The surface covered by the binder was a stretch of beta strands and adjoining loops on a filamentous hemagglutinin N-terminal domain-containing protein from Gammaproteobacteria. The binder was a 63-residue miniprotein.

Target sequence: MPPPTAPPDQHPDPSPAGVSRNTYQQFDITPQGAILNNARTPTQTHLAGTVQGNPWLAAGTAKIILNEVNSSTPSQLHGSMEVAGARAQLIIANPSGITCNGCGVINAHQLTLTTGTPSLTPVAP

Starting binder: MSRYVRIRFKAKTKEELRKGIKAVKRFLKENGLEKLDKAVLELDFDFFDEDDDGLEIILEFGE

The two are predicted to dock like this:
Amino acid sequence: MPPPTAPPDQHPDPSPAGVSRNTYQQFDITPQGAILNNARTPTQTHLAGTVQGNPWLAAGTAKIILNEVNSSTPSQLHGSMEVAGARAQLIIANPSGITCNGCGVINAHQLTLTTGTPSLTPVAP
Amino acid sequence: MSRYVRIRFKAKTKEELRKGIKAVKRFLKENGLEKLDKAVLELDFDFFDEDDDGLEIILEFGE
Repeated sequence: MPPPTAPPDQHPDPSPAGVSRNTYQQFDITPQGAILNNARTPTQTHLAGTVQGNPWLAAGTAKIILNEVNSSTPSQLHGSMEVAGARAQLIIANPSGITCNGCGVINAHQLTLTTGTPSLTPVAP
Repeated sequence: MSRYVRIRFKAKTKEELRKGIKAVKRFLKENGLEKLDKAVLELDFDFFDEDDDGLEIILEFGE
């Protein structure tokens, strides 16, 4: 029986500013964790060994992986969120709430957990 | 003038991360903010790359 996973492995092609904007009706991470695939070629991951590249990254990798949750229930983050490939900033935004209980990140240099509306101020290149 | 509470810290090692999380939890408790519903409650990070510039953590929650 496969474990439940909230996010897809493959995020969409990022904007020219390097922001991959993802919208979910529910975003939960089980203790097994999840991979946010920011690699253009096969890459090693901590959580799952070698994963194939994300086919949606033809124009480049994300600098910011934004996960906006449009739900009436809080996100339950109970495992690690691994960015496969290029290191990125990771944002989880859920106005209905976020619980991090045993959550974490791998290969991200910034994690933002917010119950507000995210403000995307581009980081100057 | 109640807006979002914003907490920001950076950690380069697991020990710094653990200390930072403990400090955040203490700050919330001492300021009566631990009862904010929908707030982040427990952070238990696995920090695998200690030769990078570290991890910056930003917690924003409202009211």

The binder's third strand paired with the target backbone from His109 to Thr115, while its second strand lay against Cys100 to Gly102. Throughout, His46 and residues numbered 80 or above belong to the target, and all others to the binder.

All structures and binding outcomes here were predicted by a model, not measured. Each variant added swaps to the template, the best design so far, and was compared with it.

## Variant 1: F48L + F61L + G62D

Phe48 rested on target His46 and Ile106, Phe61 grazed Thr115, and the Gly62 backbone hydrogen-bonded to Thr115. With these swaps in place, predicted binding fell sharply. The model could not place the binder reliably, so contacts offered no explanation.

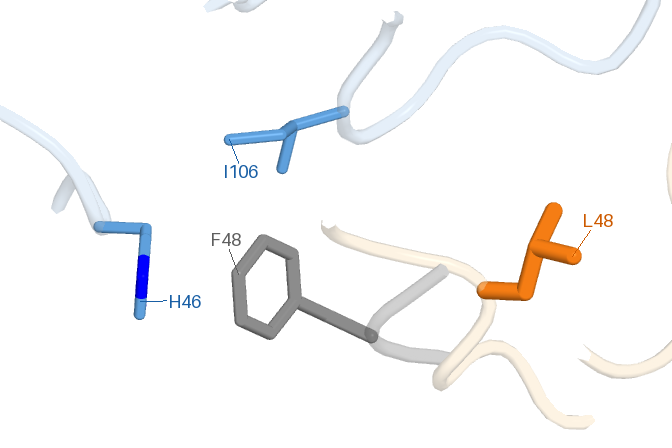
F48L laid onto the template's pose, with the old side chain gray, the new one orange, and target His46 and Ile106 blue. These views use one predicted model apiece and draw its polar contacts as dashes; only those that persist from model to model count as bonds in the text.

## Variant 2: L41S + D46P

Both positions lay in binder loops, Leu41 brushing target Cys100 and Asp46 brushing Val105. Compared with the template, the pair produced tighter predicted binding and was carried forward.

Ser41 hydrogen-bonded to the Cys100 backbone, while Pro46 only skimmed Ser80. Glu42 gained backbone bonds to Gly102 and Cys103, and Phe47 replaced Phe48 against target His46. Serine's hydroxyl and proline's rigidity may both have helped align the second strand.

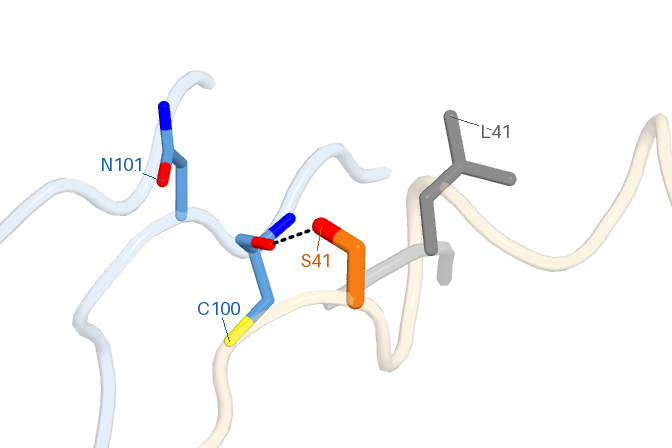
L41S beside target Cys100 and Asn101.

## Variant 3: L43V + E56F

Leu43, in the second strand, pressed on target Cys100. Glu56, in the third, paired with His109 and Leu111 and hydrogen-bonded to Gln110. Per the model, binding moved far downward.

Val43 still reached Cys100 and Phe56 kept the pairing, but the Gln110 bond vanished, as did Glu42's backbone bonds. Phenylalanine cannot replace a carboxylate's hydrogen bonding, and valine may have shifted its neighbor.

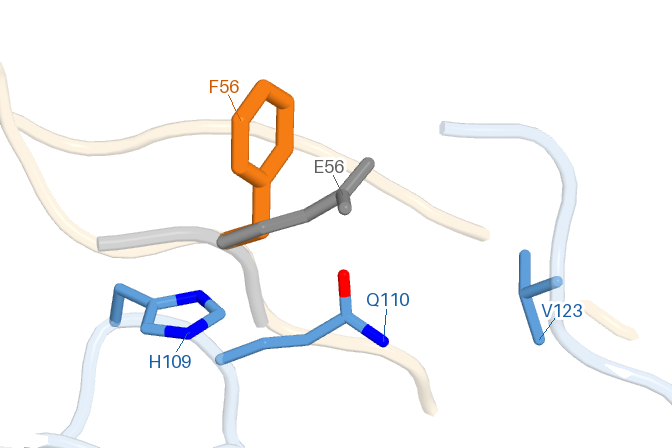
E56F with target His109, Gln110 and Val123.

## Variant 4: D52E + L55N

Loop residue Asp52 formed a salt bridge with target Arg87, and Leu55, in the third strand, lay against Val105, His109 and Gln110. The predicted result was a large loss relative to the template. No dependable pose emerged, though polar asparagine plausibly suited leucine's partly hydrophobic site poorly.

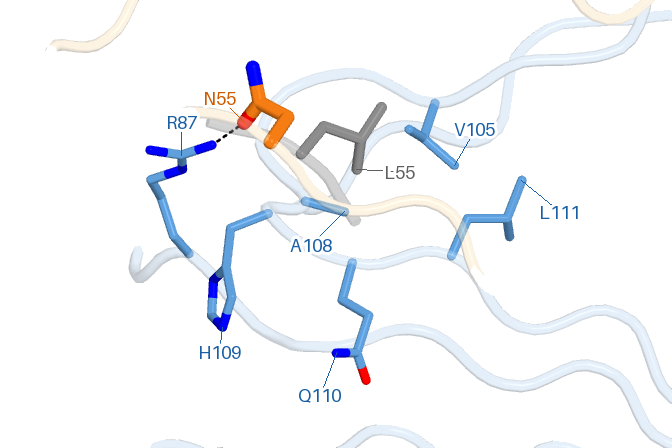
L55N among target Arg87, Val105, His109 and Gln110.

## Variant 5: F47L + L55M + I57L

Phe47 covered target His46 and Ile106, Leu55 sat against Val105, His109 and Gln110, and Ile57 grazed Leu111. When these swaps were modeled, the complex was destabilized.

Leu47 kept its partners, and Met55 and Leu57 both leaned on Leu111. However, hydrogen bonds from Glu42 to Cys103 and Glu60 to Thr114 disappeared, suggesting that extra local packing disturbed the fit elsewhere.

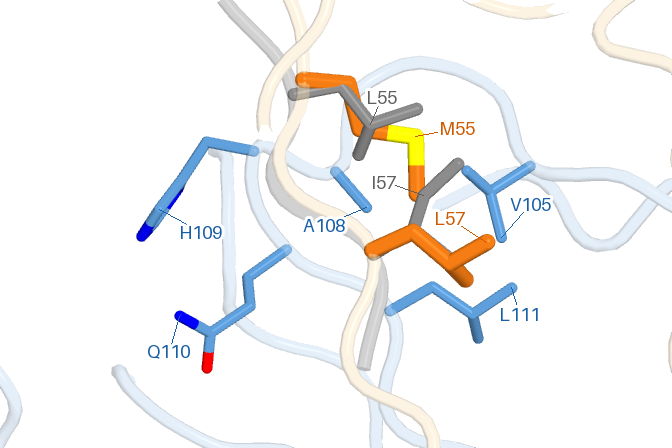
L55M + I57L near target Val105, His109, Gln110 and Leu111.

## Variant 6: K10D + E42N + F61Y

Lys10 had no lasting target contact, Glu42 paired with Gly102 and Cys103, and Phe61 now nestled against Ile98, Leu113 and Thr115. These swaps pushed predicted binding downward.

Asp10 stayed out of contact, Asn42 bonded to Cys100, Asn101 and Gly102, and Tyr61 merely brushed Thr115. Tyrosine's hydroxyl may have been unwelcome on that hydrophobic patch, although its effect was not isolated.

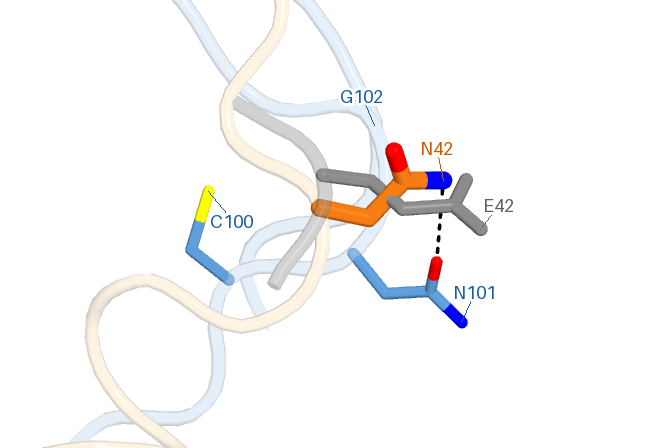
E42N beside target Cys100, Asn101 and Gly102.

## Variant 7: D52E + G54W + E60D

Asp52 and the Gly54 backbone engaged target Arg87, while Glu60 paired with Leu113 and Thr115 and bonded to Thr114. With the swaps in place, predicted binding rose, and this variant became the template.

Glu52 retained the salt bridge, Trp54 touched His109 lightly, and Asp60 kept the backbone bonds but lost the side-chain bond to Thr114. Val40 and Glu42 gained contacts with Cys100, so the benefit may have been indirect. The presence of D52E here also pointed to L55N as the trouble in variant 4.

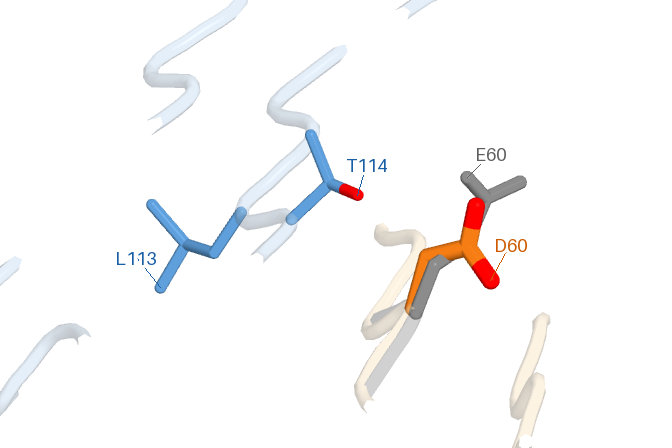
E60D with target Leu113 and Thr114.

## Variant 8: L55I + I58V

In the third strand, Leu55 contacted target His109 and Gln110, and Ile58 lay across Gln110 and Thr112. The pair produced much looser predicted binding than the template.

Val58 preserved isoleucine's contacts, whereas Ile55 made only glancing ones. Branching next to the backbone probably fitted position 55 badly.

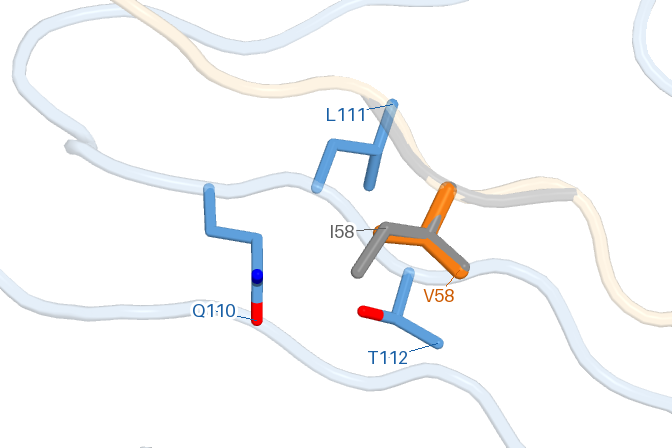
I58V against target Gln110, Leu111 and Thr112.

## Variant 9: E42N + I58V

Glu42 paired with target Cys100, Gly102 and Cys103, and Ile58 with Leu111 and Leu113. Per the model, binding moved steeply downward.

Val58 held its place. Asn42 bonded to Asn101 but paired only with Gly102, and Ser41 lost its bonds to Cys100 and Asn101. Asparagine may have drawn this segment out of alignment.

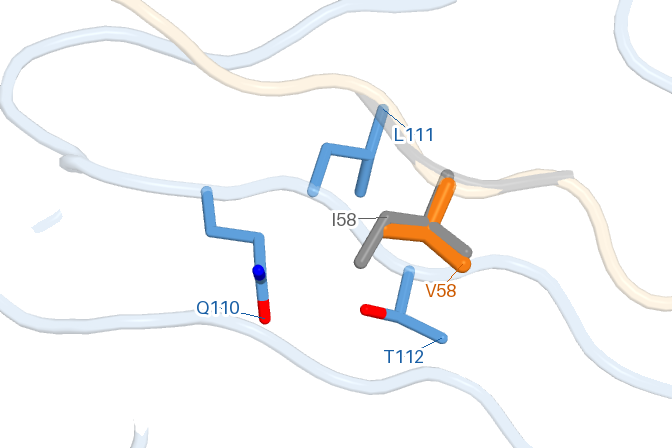
I58V beside target Gln110, Leu111 and Thr112.

## Variant 10: V40I + D60L + G62Y

Loop residue Val40 touched target Cys100, Asp60 bonded along Leu113 to Thr115, and Gly62 bonded to Thr115. The computed result was a gain over the template, and all three swaps were kept.

Ile40 lightly met Ile98, Cys100 and Leu113. Leu60 and Tyr62 preserved the backbone bonds, and Tyr62 added packing against Gly116. Leucine and tyrosine favor strands more than aspartate and glycine do, which may have steadied this end.

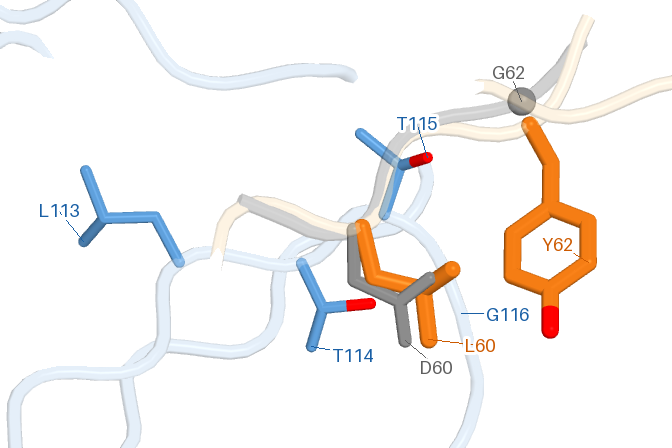
D60L + G62Y along target Leu113 to Gly116.

## Variant 11: E42Y + F61G

Glu42 ran along target Cys100 to Cys103, and Phe61 covered Ile98, Leu113 and Thr115. When the pair was modeled, the complex was severely destabilized. Its geometry was too uncertain to read, but either crowding at position 42 or removing the ring at 61 could have contributed.

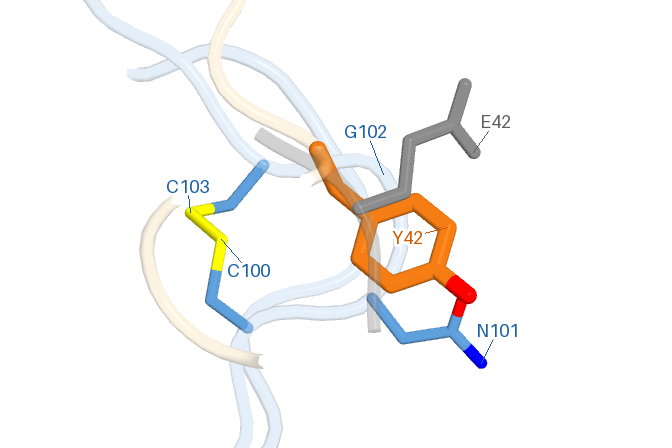
E42Y with target Cys100 to Cys103.

## Variant 12: A39K + I58V

Ala39, in the second helix, made a backbone bond with target Cys100, and Ile58 rested on Gln110 and Thr112. These swaps pushed predicted binding far downward.

Val58 again kept its contacts, but Lys39 only skimmed Gly97 and Ile98, and Ser41 lost hydrogen bonds. Long, charged lysine probably prevented the close approach that alanine allowed.

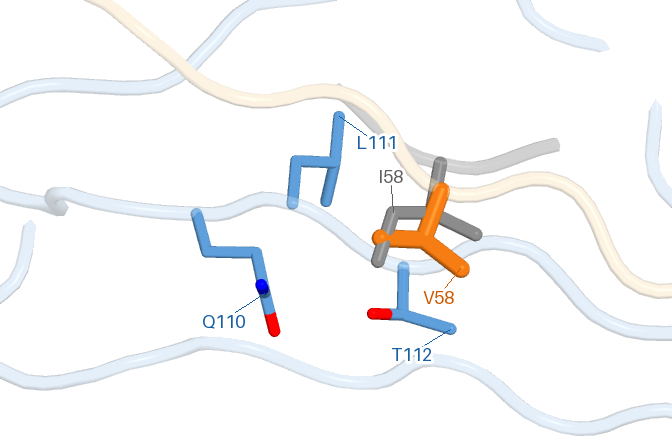
I58V near target Gln110, Leu111 and Thr112.

## Variant 13: E15K + D44N + I58V

Glu15, in the first helix, made no steady contact. Asp44 touched target Gly102 and paired with Cys103, and Ile58 spanned Gln110 to Thr112. With these swaps in place, predicted binding stayed about level, and the template was retained.

The contacts were unchanged. Valine thus seemed tolerable at position 58, implicating its companions in earlier losses, unless the other swaps compensated here.

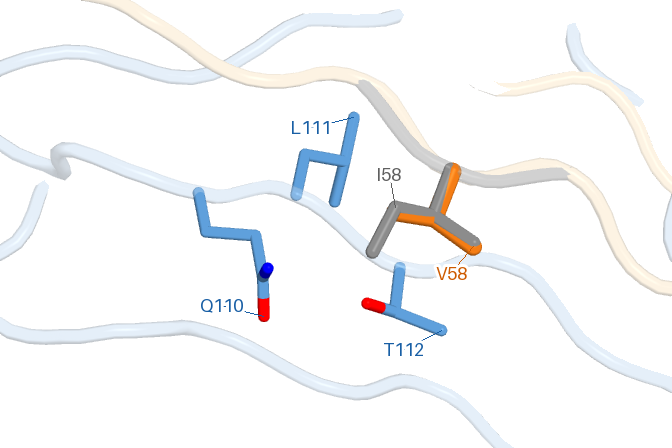
I58V facing target Gln110, Leu111 and Thr112.

## Variant 14: E42A + L43V + L59F

Glu42 lay along target Cys100 to Cys103, Leu43 on Cys100, and Leu59 on Leu113. The swaps produced far looser predicted binding than the template.

Ala42 scarcely reached Cys100, and Val43 took over that backbone bond, suggesting that the strand had slipped. Phe59 still met Leu113 but may have crowded Phe61, which left Ile98 and Leu113.

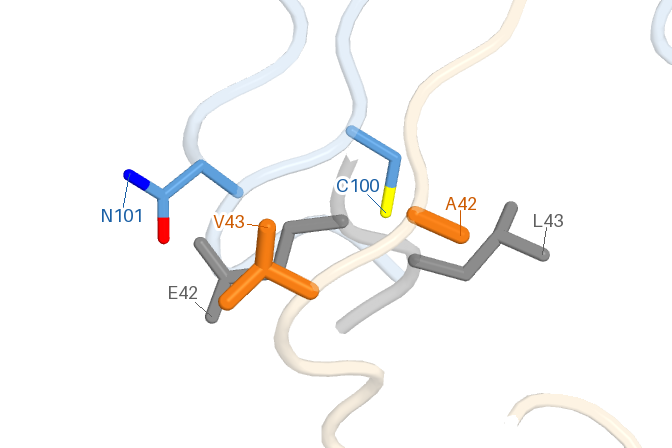
E42A + L43V near target Cys100 and Asn101, with the template laid onto the new pose.

## Variant 15: A39K + E42N + F45I

Ala39 and Glu42 both bonded to the target backbone around Cys100, and loop residue Phe45 covered Gly104 and Val105. Per the model, binding moved sharply downward.

Lys39 and Asn42 lost those backbone bonds, Ile45 shifted to Cys103, and Phe61 left its hydrophobic patch. The swaps apparently unseated this whole edge.

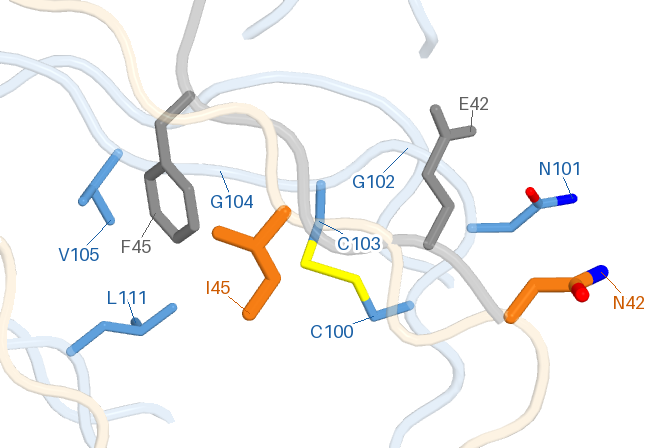
E42N + F45I with target Cys100 to Val105 and Leu111.

## Variant 16: A39K + F45I

Ala39 bonded to target Cys100, and Phe45 lay over Gly104 and Val105. The predicted result was a heavy loss, even with Glu42 retained.

Lys39 just brushed Ile98, Ile45 just brushed Gly104, and Glu42 lost its Cys100 bond. A flat ring probably covered the exposed glycine better than a branched chain could, though lysine may have shared the blame.

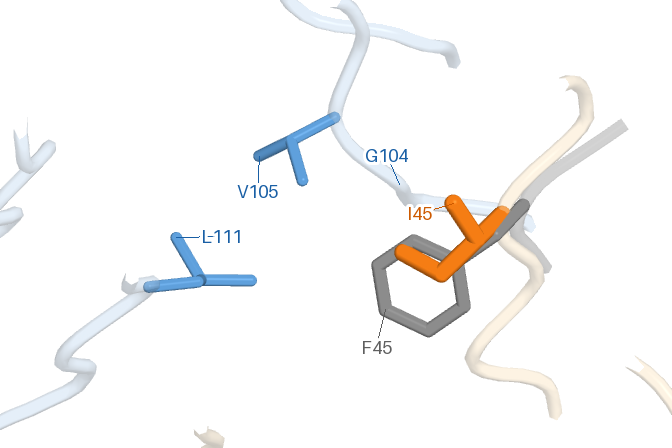
F45I beside target Gly104, Val105 and Leu111.

## Variant 17: D44N + F45I + I58V

Asp44 touched target Gly102, Phe45 touched Gly104 and Val105, and Ile58 touched Gln110 and Thr112. When the swaps were modeled, the complex was greatly destabilized.

Ile45 kept its partners, but Asn44 lost Gly102, Val58 lost Thr112, and Phe61 lost Ile98. Since variant 13 had tolerated D44N + I58V, F45I was the likeliest cause, perhaps by shifting the surrounding fit.

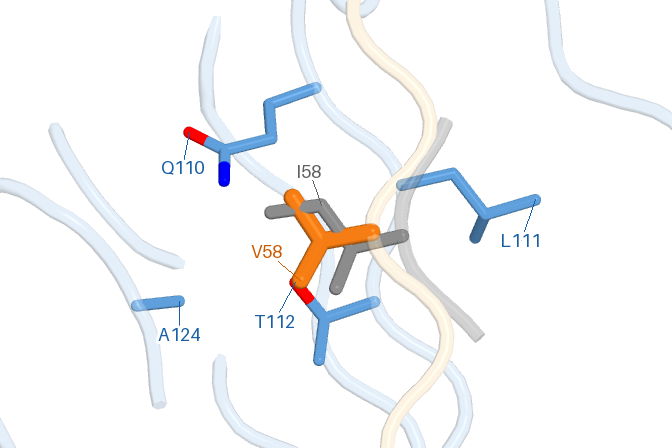
I58V with target Gln110, Leu111, Thr112 and Ala124.

## What the target wanted

The best design was variant 10, carrying V40I + L41S + D46P + D52E + G54W + E60L + G62Y relative to the start. It was predicted to bind far better than the starting binder, with a confidently modeled interface.

Final binder: MSRYVRIRFKAKTKEELRKGIKAVKRFLKENGLEKLDKAISELDFPFFDEDEDWLEIILLFYE

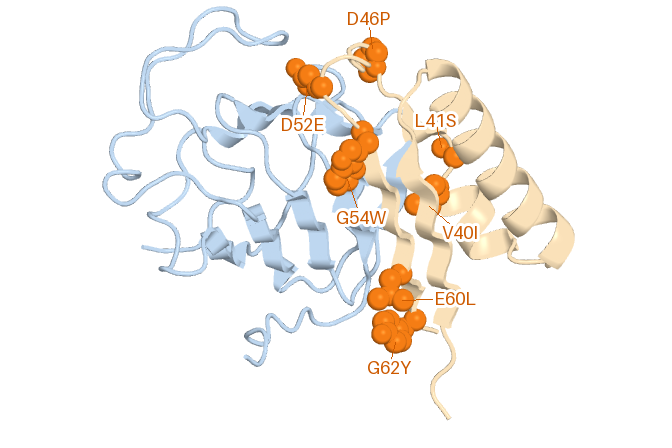
The final complex, with the target pale blue, the binder pale orange, and side chains that differ from the start as orange spheres.

The predictions favored backbone pairing along two target segments. Against Cys100 to Cys103, they preferred small Ala39, hydrogen-bonding Ser41, Glu42 and Leu43, followed by aromatic Phe45 over Gly104 and Val105 and Phe47 on target His46 and Ile106.

Against His109 to Gly116, they favored leucine's shape at binder position 55, polar Glu56 beside Gln110, aliphatic residues at 58 and 59, and Phe61 on Ile98 and Leu113. Larger side chains found room at 54 and 62, and position 60 needed no charge.

Because swaps always came in groups, individual preferences remained inferences. On that basis, the predictions argued against lysine at 39, isoleucine at 45, replacing Glu42, Leu55 or Phe61, and adding local contacts at the expense of backbone pairing.